# Design review: a minibinder against a Bacillales DUF2249 protein

The binder covers a largely nonpolar patch on a DUF2249 domain-containing protein from Bacillales. A proline-rich loop runs into a helix bearing methionine and leucines, a second helix adds a phenylalanine, and charged side chains line the rim.

Target sequence, possibly one domain of the protein: MELDNRGLEPPQPMLRTLQALEEAAIGDRIWIHNDRVPMFLIEELQRLGYPYQIERQTDGSAKVAIDKTVII

Starting binder, 91 residues: SLLELKREAARKKLIEYFEELEKEVRKAAKEFGIAEEKEERWLNWLKDFVEKKLIKISNSPDPERTLRRTQRRAYLGVLEIIEDFEEEARQ

Co-folded model of the target and the binder:
């Protein structure tokens, strides 16, 4: 699943991503494309224990892969 | 019922929390010189978000958990809004 969050004003990118992650099935991967590295989202993913991978783009935008895992 | 009492308590807590967050957004908008139109747009978003969650709490089988999740997401959203205000002021 891919979400393009570019051009959206905060906090829409973060909340769209968290909603998609909540709705995702265990084992799904979500890709997002944001105007910049989403620091508060990353902190929330860390707190929730979701694996993620950040791919910074040369234009300053960021892509983030998030894996829906079982969180206890 | 106990469930309906918990739903009512959670709704009241969320409204109170929204009012505190609204004050923080207004304070930041003034501090960073944010245009009234932009400030109003974010406050309308926050109000809309809370109104939808009040409905969700009213139907929730676990309103205290729903409240905690909502408060955290609203808080994180406001942090992002304030950071955006600060960055705009730097330009």
């Amino acid at each position: 699943m891919e979400l393009d969050n570019r051009g959206l004003e905060p906090p829409q990118p973060m909340l769209r991503t968290l909603q998609a992650l909540e709705e995702a099935a265990i084992g799904d991967r979500i890709w997002i494309h944001n105007d910049r590295v989403p620091m508060f989202l990353i902190e929330e993913l860390q707190r929730l224990g979701y694996p993620y991978q950040i791919e910074r783009q040369t234009d300053g935008s960021a892509k983030v892969a998030i894996d829906k895992t079982v969180i206890i | 019922s106990l469930l309906e009492l918990k739903r009512e308590a959670a709704r009241k807590k969320l409204i109170e929390y929204f009012e505190e967050l609204e004050k923080e957004v207004r304070k930041a908008a003034k501090e960073f010189g944010i245009a009234e139109e932009k400030e109003e747009r974010w406050l309308n978003w926050l109000k809309d978000f809370v109104e939808k969650k009040l409905i969700k709490i009213s139907n929730s089988p676990d309103p205290e958990r729903t409240l905690r999740r909502t408060q955290r997401r609203a808080y994180l959203g406001v942090l992002e809004i304030i950071e955006d205000f600060e960055e705009e002021a730097r330009q």

The binder's second helix lies against target Glu9, Pro10, Pro11 and Leu15. Its third helix crosses the same prolines, Met14 and Phe40, and reaches the rim at Glu22, Arg36, Glu44 and Arg47.

Every structure here is predicted, and every effect comes from comparing computed interfaces, not from measurement. Each design is built on and judged against the current lead, initially the starting binder.

## The central patch around target Met14 and Phe40

The first design is E80V/E83M. Binder Glu80 rests against target Pro10, Pro11, Met14 and Phe40, while binder Glu83 leans on Phe40. According to the prediction, the variant binds about as well as the current lead. Both new side chains keep the same partners, suggesting that these contacts do not require a charge.

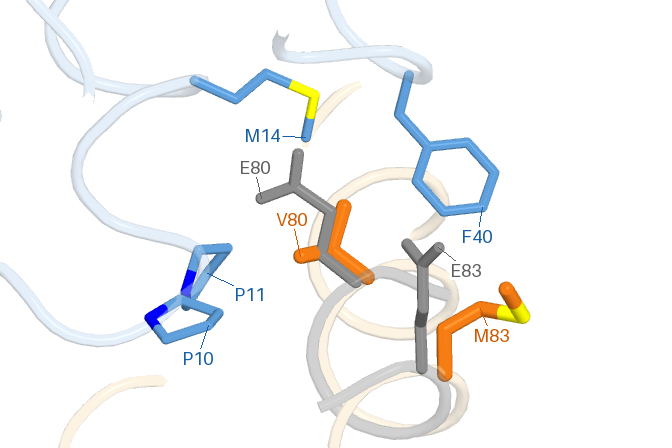
E80V/E83M beside target Pro10, Pro11, Met14 and Phe40, with old side chains gray, new ones orange and target residues blue. In every panel, a dashed line is a polar contact in that particular model; a bond that most other predictions lack is treated as absent in the text.

E80F/D84A puts an aromatic ring at that central position and trims binder Asp84, which touches target Pro10. Interaction is expected to be disfavored. The model cannot place the complex reliably, so crowding by the ring is only a possible explanation.

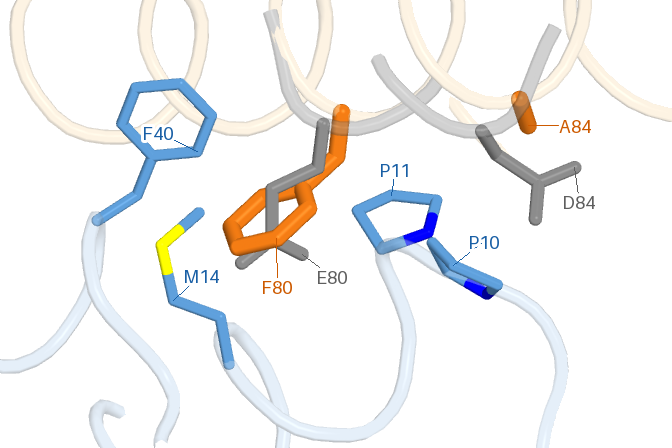
E80F/D84A with target Pro10, Pro11, Met14 and Phe40.

## The charged rim and the adjoining center

R72D/G77E adds two acids. Binder Arg72 forms a salt bridge with target Glu44 and lies against the like-charged Arg47, while binder Gly77 grazes target Pro11 and Met14. The computed verdict is that the pair destabilizes binding. No dependable pose emerges, but a glutamate at position 77 plausibly forces bulk and charge into a tight, nonpolar space.

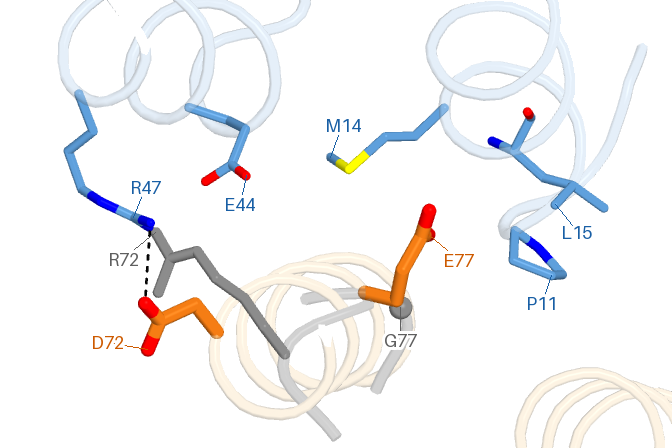
R72D/G77E with target Pro11, Met14, Leu15, Glu44 and Arg47.

R72D/E87L repeats the charge reversal and removes the salt bridge from binder Glu87 to target Arg36. Modelled with the target, it seems no different as a binder, though its placement is uncertain. This hints that neither salt bridge is essential and casts suspicion on G77E in the previous design.

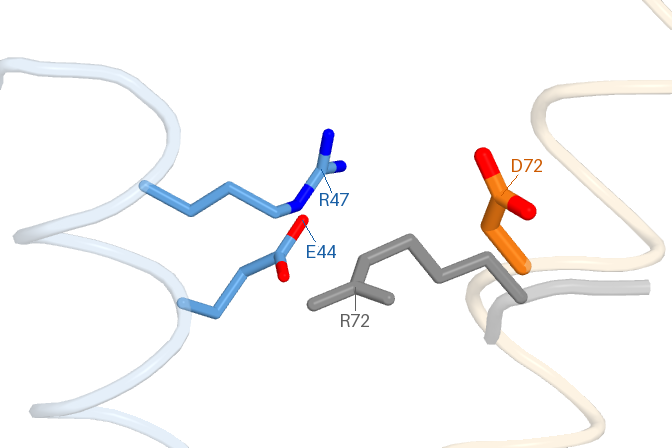
R72D beside target Glu44 and Arg47.

R72D/E80L combines the same reversal with a leucine where binder Glu80 meets the target's prolines, Met14 and Phe40. The prediction has it binding worse than the current lead. There is no trustworthy pose to inspect, but the tolerance of R72D alongside E87L points tentatively to the leucine.

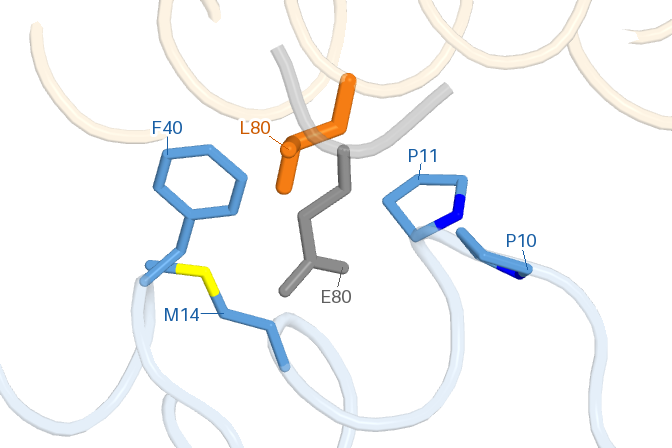
E80L among target Pro10, Pro11, Met14 and Phe40.

## The proline loop and its surroundings

W45M/E80F replaces binder Trp45, which covers target Pro11 and Leu15, and again swaps the central Glu80 for phenylalanine. Under these mutations, interaction is predicted to be disfavored. The geometry is unresolved, and either lost tryptophan surface or added central bulk could be responsible.

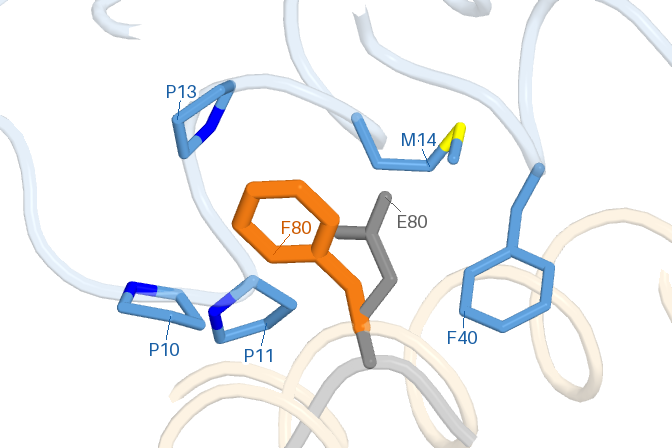
E80F with target Pro10, Pro11, Pro13, Met14 and Phe40.

R41F/R72Q removes two binder arginines, Arg41 pairing with target Glu9 and Arg72 with target Glu44. The change is computed to destabilize binding. With no reliable structure, weaker attraction to the target's acids is a reasonable but unconfirmed cause.

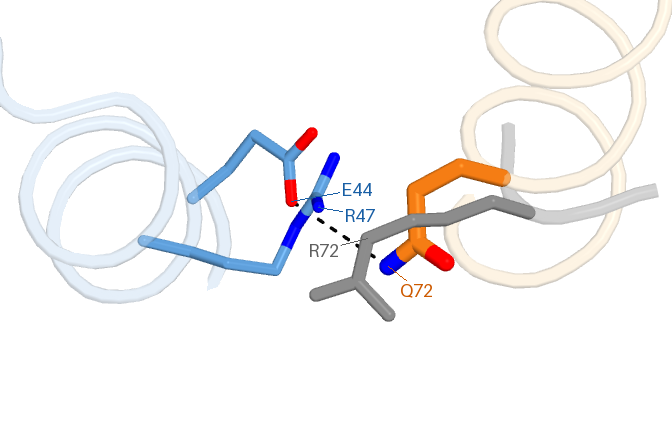
R72Q beside target Glu44 and Arg47.

R69Y/E80W puts aromatics in place of binder Arg69, a salt-bridge partner of target Glu22, and binder Glu80 on the central patch. In the model it appears to be a weaker binder. Its pose is uncertain, though tryptophan may simply be too large for position 80.

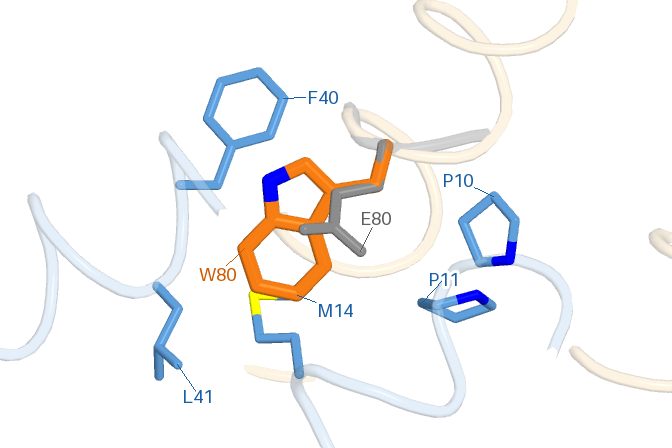
E80W laid onto the earlier design's pose, with target Pro10, Pro11, Met14, Phe40 and Leu41.

W42E/E80F pairs the central phenylalanine with an acid replacing binder Trp42, which lies over target Glu9 and Pro10. Predicted binding is worse than for the current lead. The new contacts cannot be read with confidence. Repulsion from target Glu9 may contribute, and E80F has now fared poorly with three different partners.

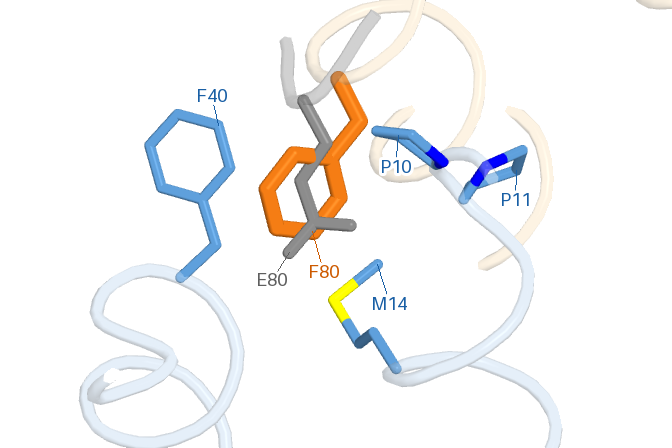
E80F against target Pro10, Pro11, Met14 and Phe40.

E80D/E83P shortens the central acid and puts proline where binder Glu83 touches target Phe40. Interaction is expected to be essentially unaffected. Binder Pro83 still meets Phe40, but Asp80 and Leu79 no longer do, so full coverage of that target ring seems dispensable.

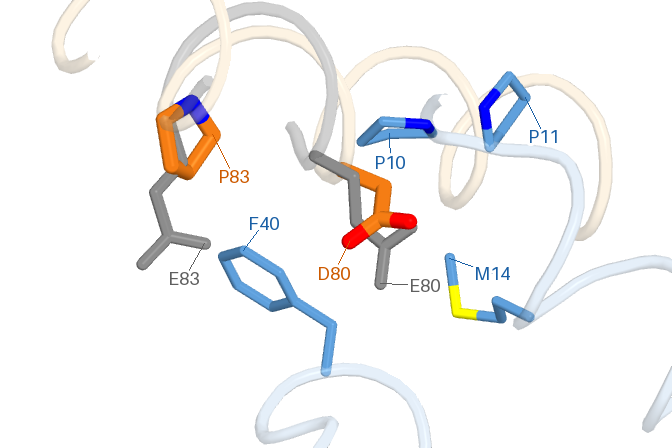
E80D/E83P with target Pro10, Pro11, Met14 and Phe40.

A74V/I81M alters binder Ala74, which has no lasting target contact, and Ile81, which touches target Pro11. The computed verdict is strongly stabilizing for binding, and this design becomes the current lead. Binder Met81 spans target Pro10 and Pro11, and binder Trp42 gains a hydrogen bond to target Glu9. Flexible methionine probably follows the proline rings better than branched isoleucine does. Val74 stays off the target but could affect the binder's own packing, so the credit belongs to the pair, and both are carried forward.

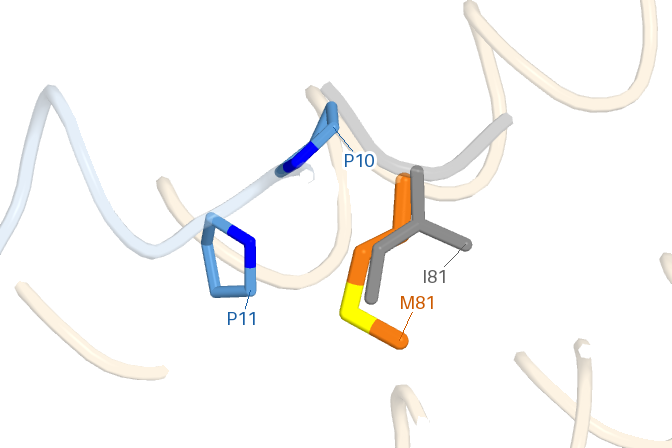
I81M beside target Pro10 and Pro11.

## The helical face from target Gln12 to Glu22

In the new lead, binder Trp45 covers target Pro11, Gln12 and Leu15, and binder Glu80 touches target Pro10, Met14 and Phe40. W45R/E80Q changes both and, according to the prediction, binds worse. Arg45 keeps Pro11 and Gln12, while Gln80 meets target Pro10 and Pro13 and hydrogen-bonds to the Met14 backbone. Binder positions 45 and 73 both lose target Leu15, and binder Arg69 loses its salt bridge. Uncovering that leucine may outweigh the new hydrogen bond.

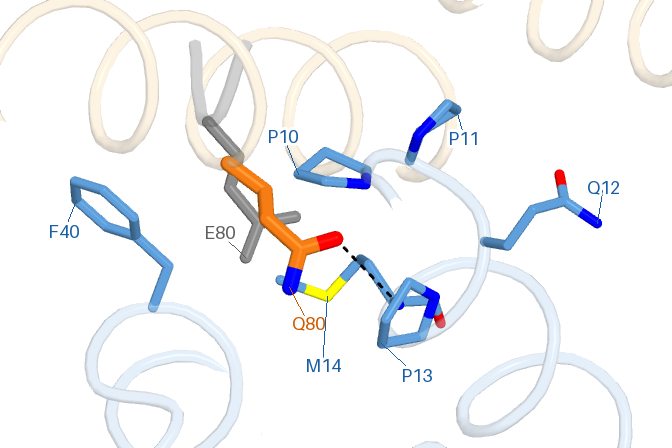
E80Q with target Pro10, Pro11, Gln12, Pro13, Met14 and Phe40.

R69G/L76M changes binder Arg69, which pairs with target Glu22 and holds target Ile72 through packing and a backbone hydrogen bond, and binder Leu76, which sits on target Met14 and Glu44. The modelled variant seems a far weaker binder. Met76 adds target Leu18 and Phe40 to its contacts, but Gly69 keeps none. Losing the arginine's hold, together with glycine's tendency to loosen helices, is a likely cause, although the methionine cannot be cleared.

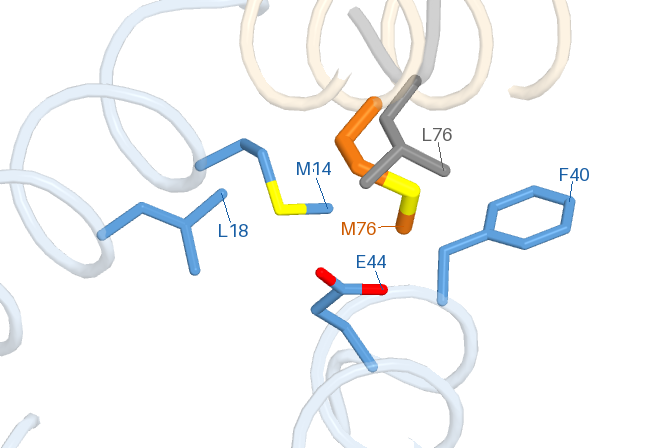
L76M with target Met14, Leu18, Phe40 and Glu44.

W45Q/R73T replaces binder Trp45, over target Pro11, Gln12 and Leu15, and binder Arg73, which lies on target Leu15 and Leu18 and pairs with Glu22. Interaction is predicted to be about unchanged. Gln45 hydrogen-bonds to Gln12, Thr73 retains both leucines, and binder Leu46 comes onto Pro11 and Leu15. These contacts may compensate for the smaller side chains.

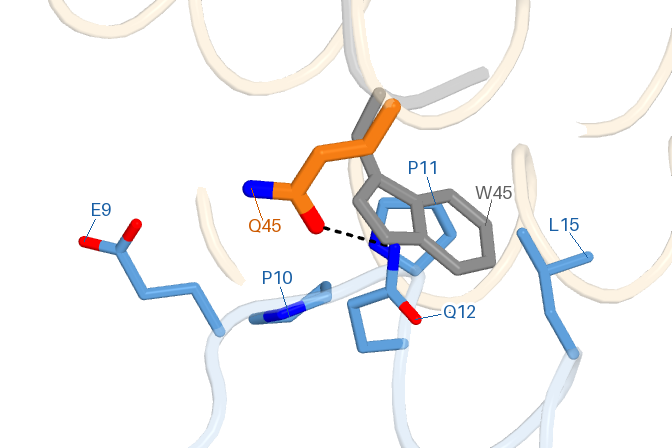
W45Q with target Glu9, Pro10, Pro11, Gln12 and Leu15.

## The nonpolar strip under the binder's third helix

L79F/E80I changes binder Leu79, on target Phe40, and binder Glu80, on target Pro10, Met14 and Phe40. The computed effect on binding is neutral. Both replacements keep the same partners, so the extra hydrophobicity apparently finds no new surface to use.

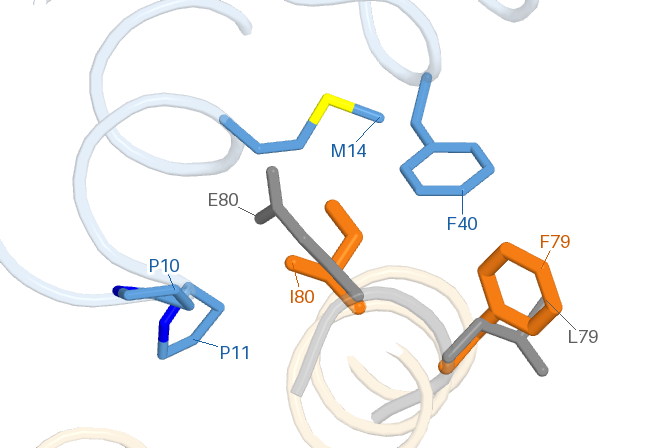
L79F/E80I with target Pro10, Pro11, Met14 and Phe40.

R65I/R73G alters binder Arg65, which only brushes target Ile71 and Ile72, and strips the side chain from binder Arg73 over target Leu15, Leu18 and Glu22. The model suggests a weaker binder. Ile65 makes no sustained contact and Gly73 hardly reaches the leucines. Binder Trp45 also loses Leu15, and binder Arg69 loses Glu22. A gap over the target's leucines is a plausible cause.

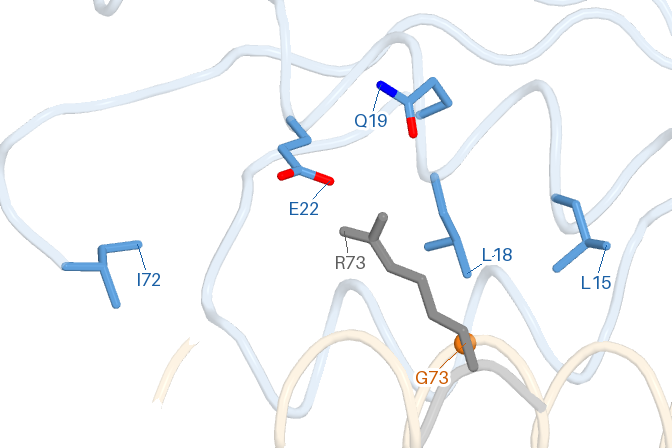
R73G with target Leu15, Leu18, Gln19, Glu22 and Ile72.

L79M/E80Y returns to binder Leu79 and Glu80, the neighbors that share target Phe40. It is predicted to bind far worse than the current lead. Met79 keeps Phe40, and Tyr80 touches target Pro10, Pro11, Met14 and Phe40. The contacts do not explain the drop, although it matches the direction of every other design with an aromatic at position 80.

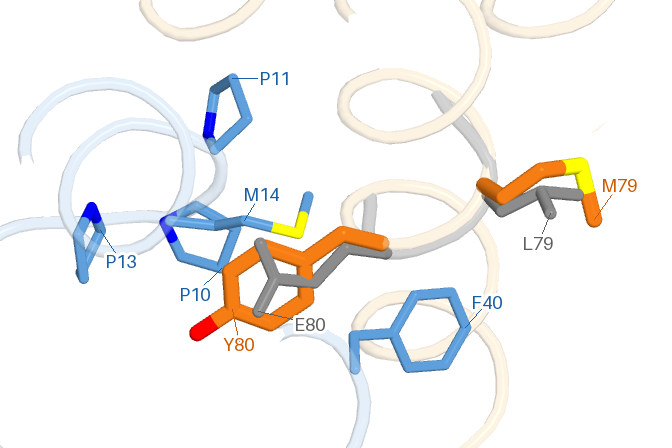
L79M/E80Y with target Pro10, Pro11, Pro13, Met14 and Phe40.

F49I/G77V changes binder Phe49, which rests on target Leu15, and binder Gly77, which skims target Pro11 and Met14. Interaction is expected to be strongly disfavored. No reliable arrangement is found. As with G77E, a side chain at position 77 may keep the helix from approaching closely, but losing the phenylalanine could also matter.

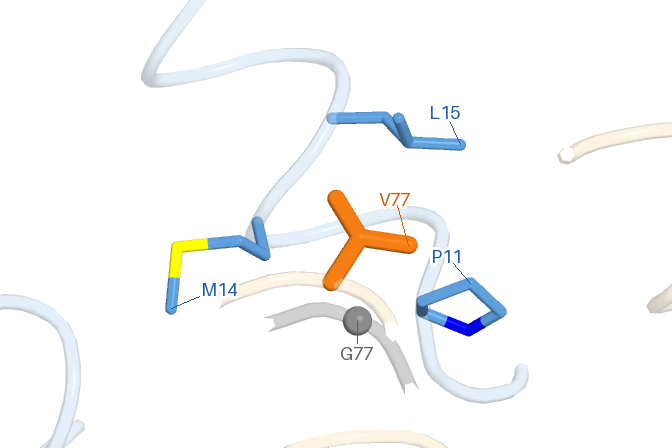
G77V beside target Pro11, Met14 and Leu15.

R73M/D84A removes the charges of binder Arg73, on target Leu15, Leu18 and Glu22, and binder Asp84, now only lightly touching target Pro10 and Arg36. The computed verdict is stabilizing for binding, and the design becomes the current lead. Met73 lies against target Leu18 and Gln19, while Ala84 just reaches Pro10. Binder Leu46, Leu76 and Glu80 gain target Pro11, Leu18 and Pro13, respectively. Binder positions 69 and 73 both give up their salt bridges to Glu22, so better nonpolar packing may more than repay that loss, though neither mutation is tested alone.

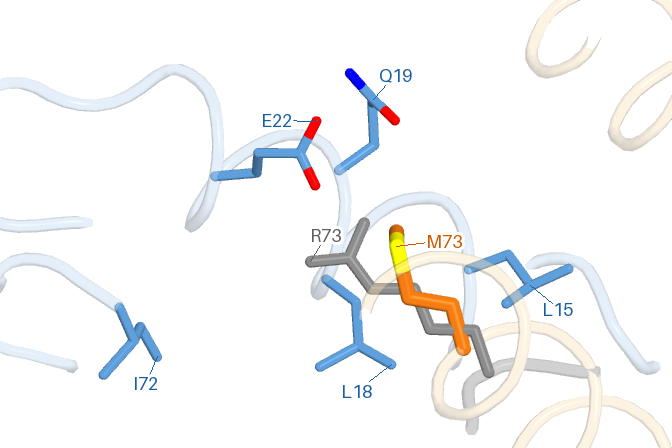
R73M with target Leu15, Leu18, Gln19, Glu22 and Ile72.

## The whole interface

The best design overall carries R73M/A74V/I81M/D84A and is predicted to bind far better than the starting binder, with a confidently modelled interface.

Final binder: SLLELKREAARKKLIEYFEELEKEVRKAAKEFGIAEEKEERWLNWLKDFVEKKLIKISNSPDPERTLRRTQRMVYLGVLEMIEAFEEEARQ

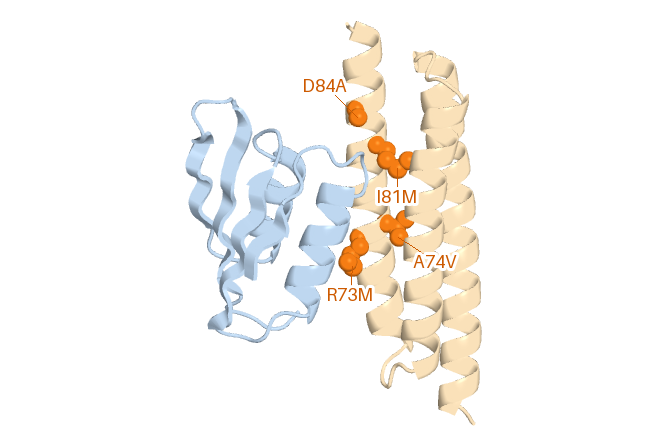
The final complex, with the target pale blue, the binder pale orange and the side chains changed by R73M/A74V/I81M/D84A as orange spheres.

The predictions favor close nonpolar cover of the target's proline loop and the helix that follows it. Binder Trp42 and Met81 cover target Pro10, while Trp45, Leu46 and Met81 surround target Pro11. Binder Trp45 and Phe49 shield target Leu15, and Met73 and Leu76 share target Leu18. Flexible hydrophobic side chains appear to suit positions 73 and 81, bearing in mind that each methionine arrives with a second mutation.

Around this core, the favored design offers complementary charges: binder Arg41 to target Glu9, Lys53 and Lys56 to target Glu22, Arg72 to target Glu44, and Glu87 to target Arg36. Some rim salt bridges seem expendable, and binder positions 79 and 83, over target Phe40, can accept substitutions without evident gain.

At binder position 80, the predictions support keeping glutamate, which hydrogen-bonds to the target's Met14 backbone in the final model. Aspartate, valine and isoleucine appear in neutral designs, whereas leucine and glutamine appear in poorer ones. As far as paired mutations can show, the predictions favor avoiding aromatic rings at position 80, keeping glycine at 77, and never cutting positions 69 or 73 back to glycine.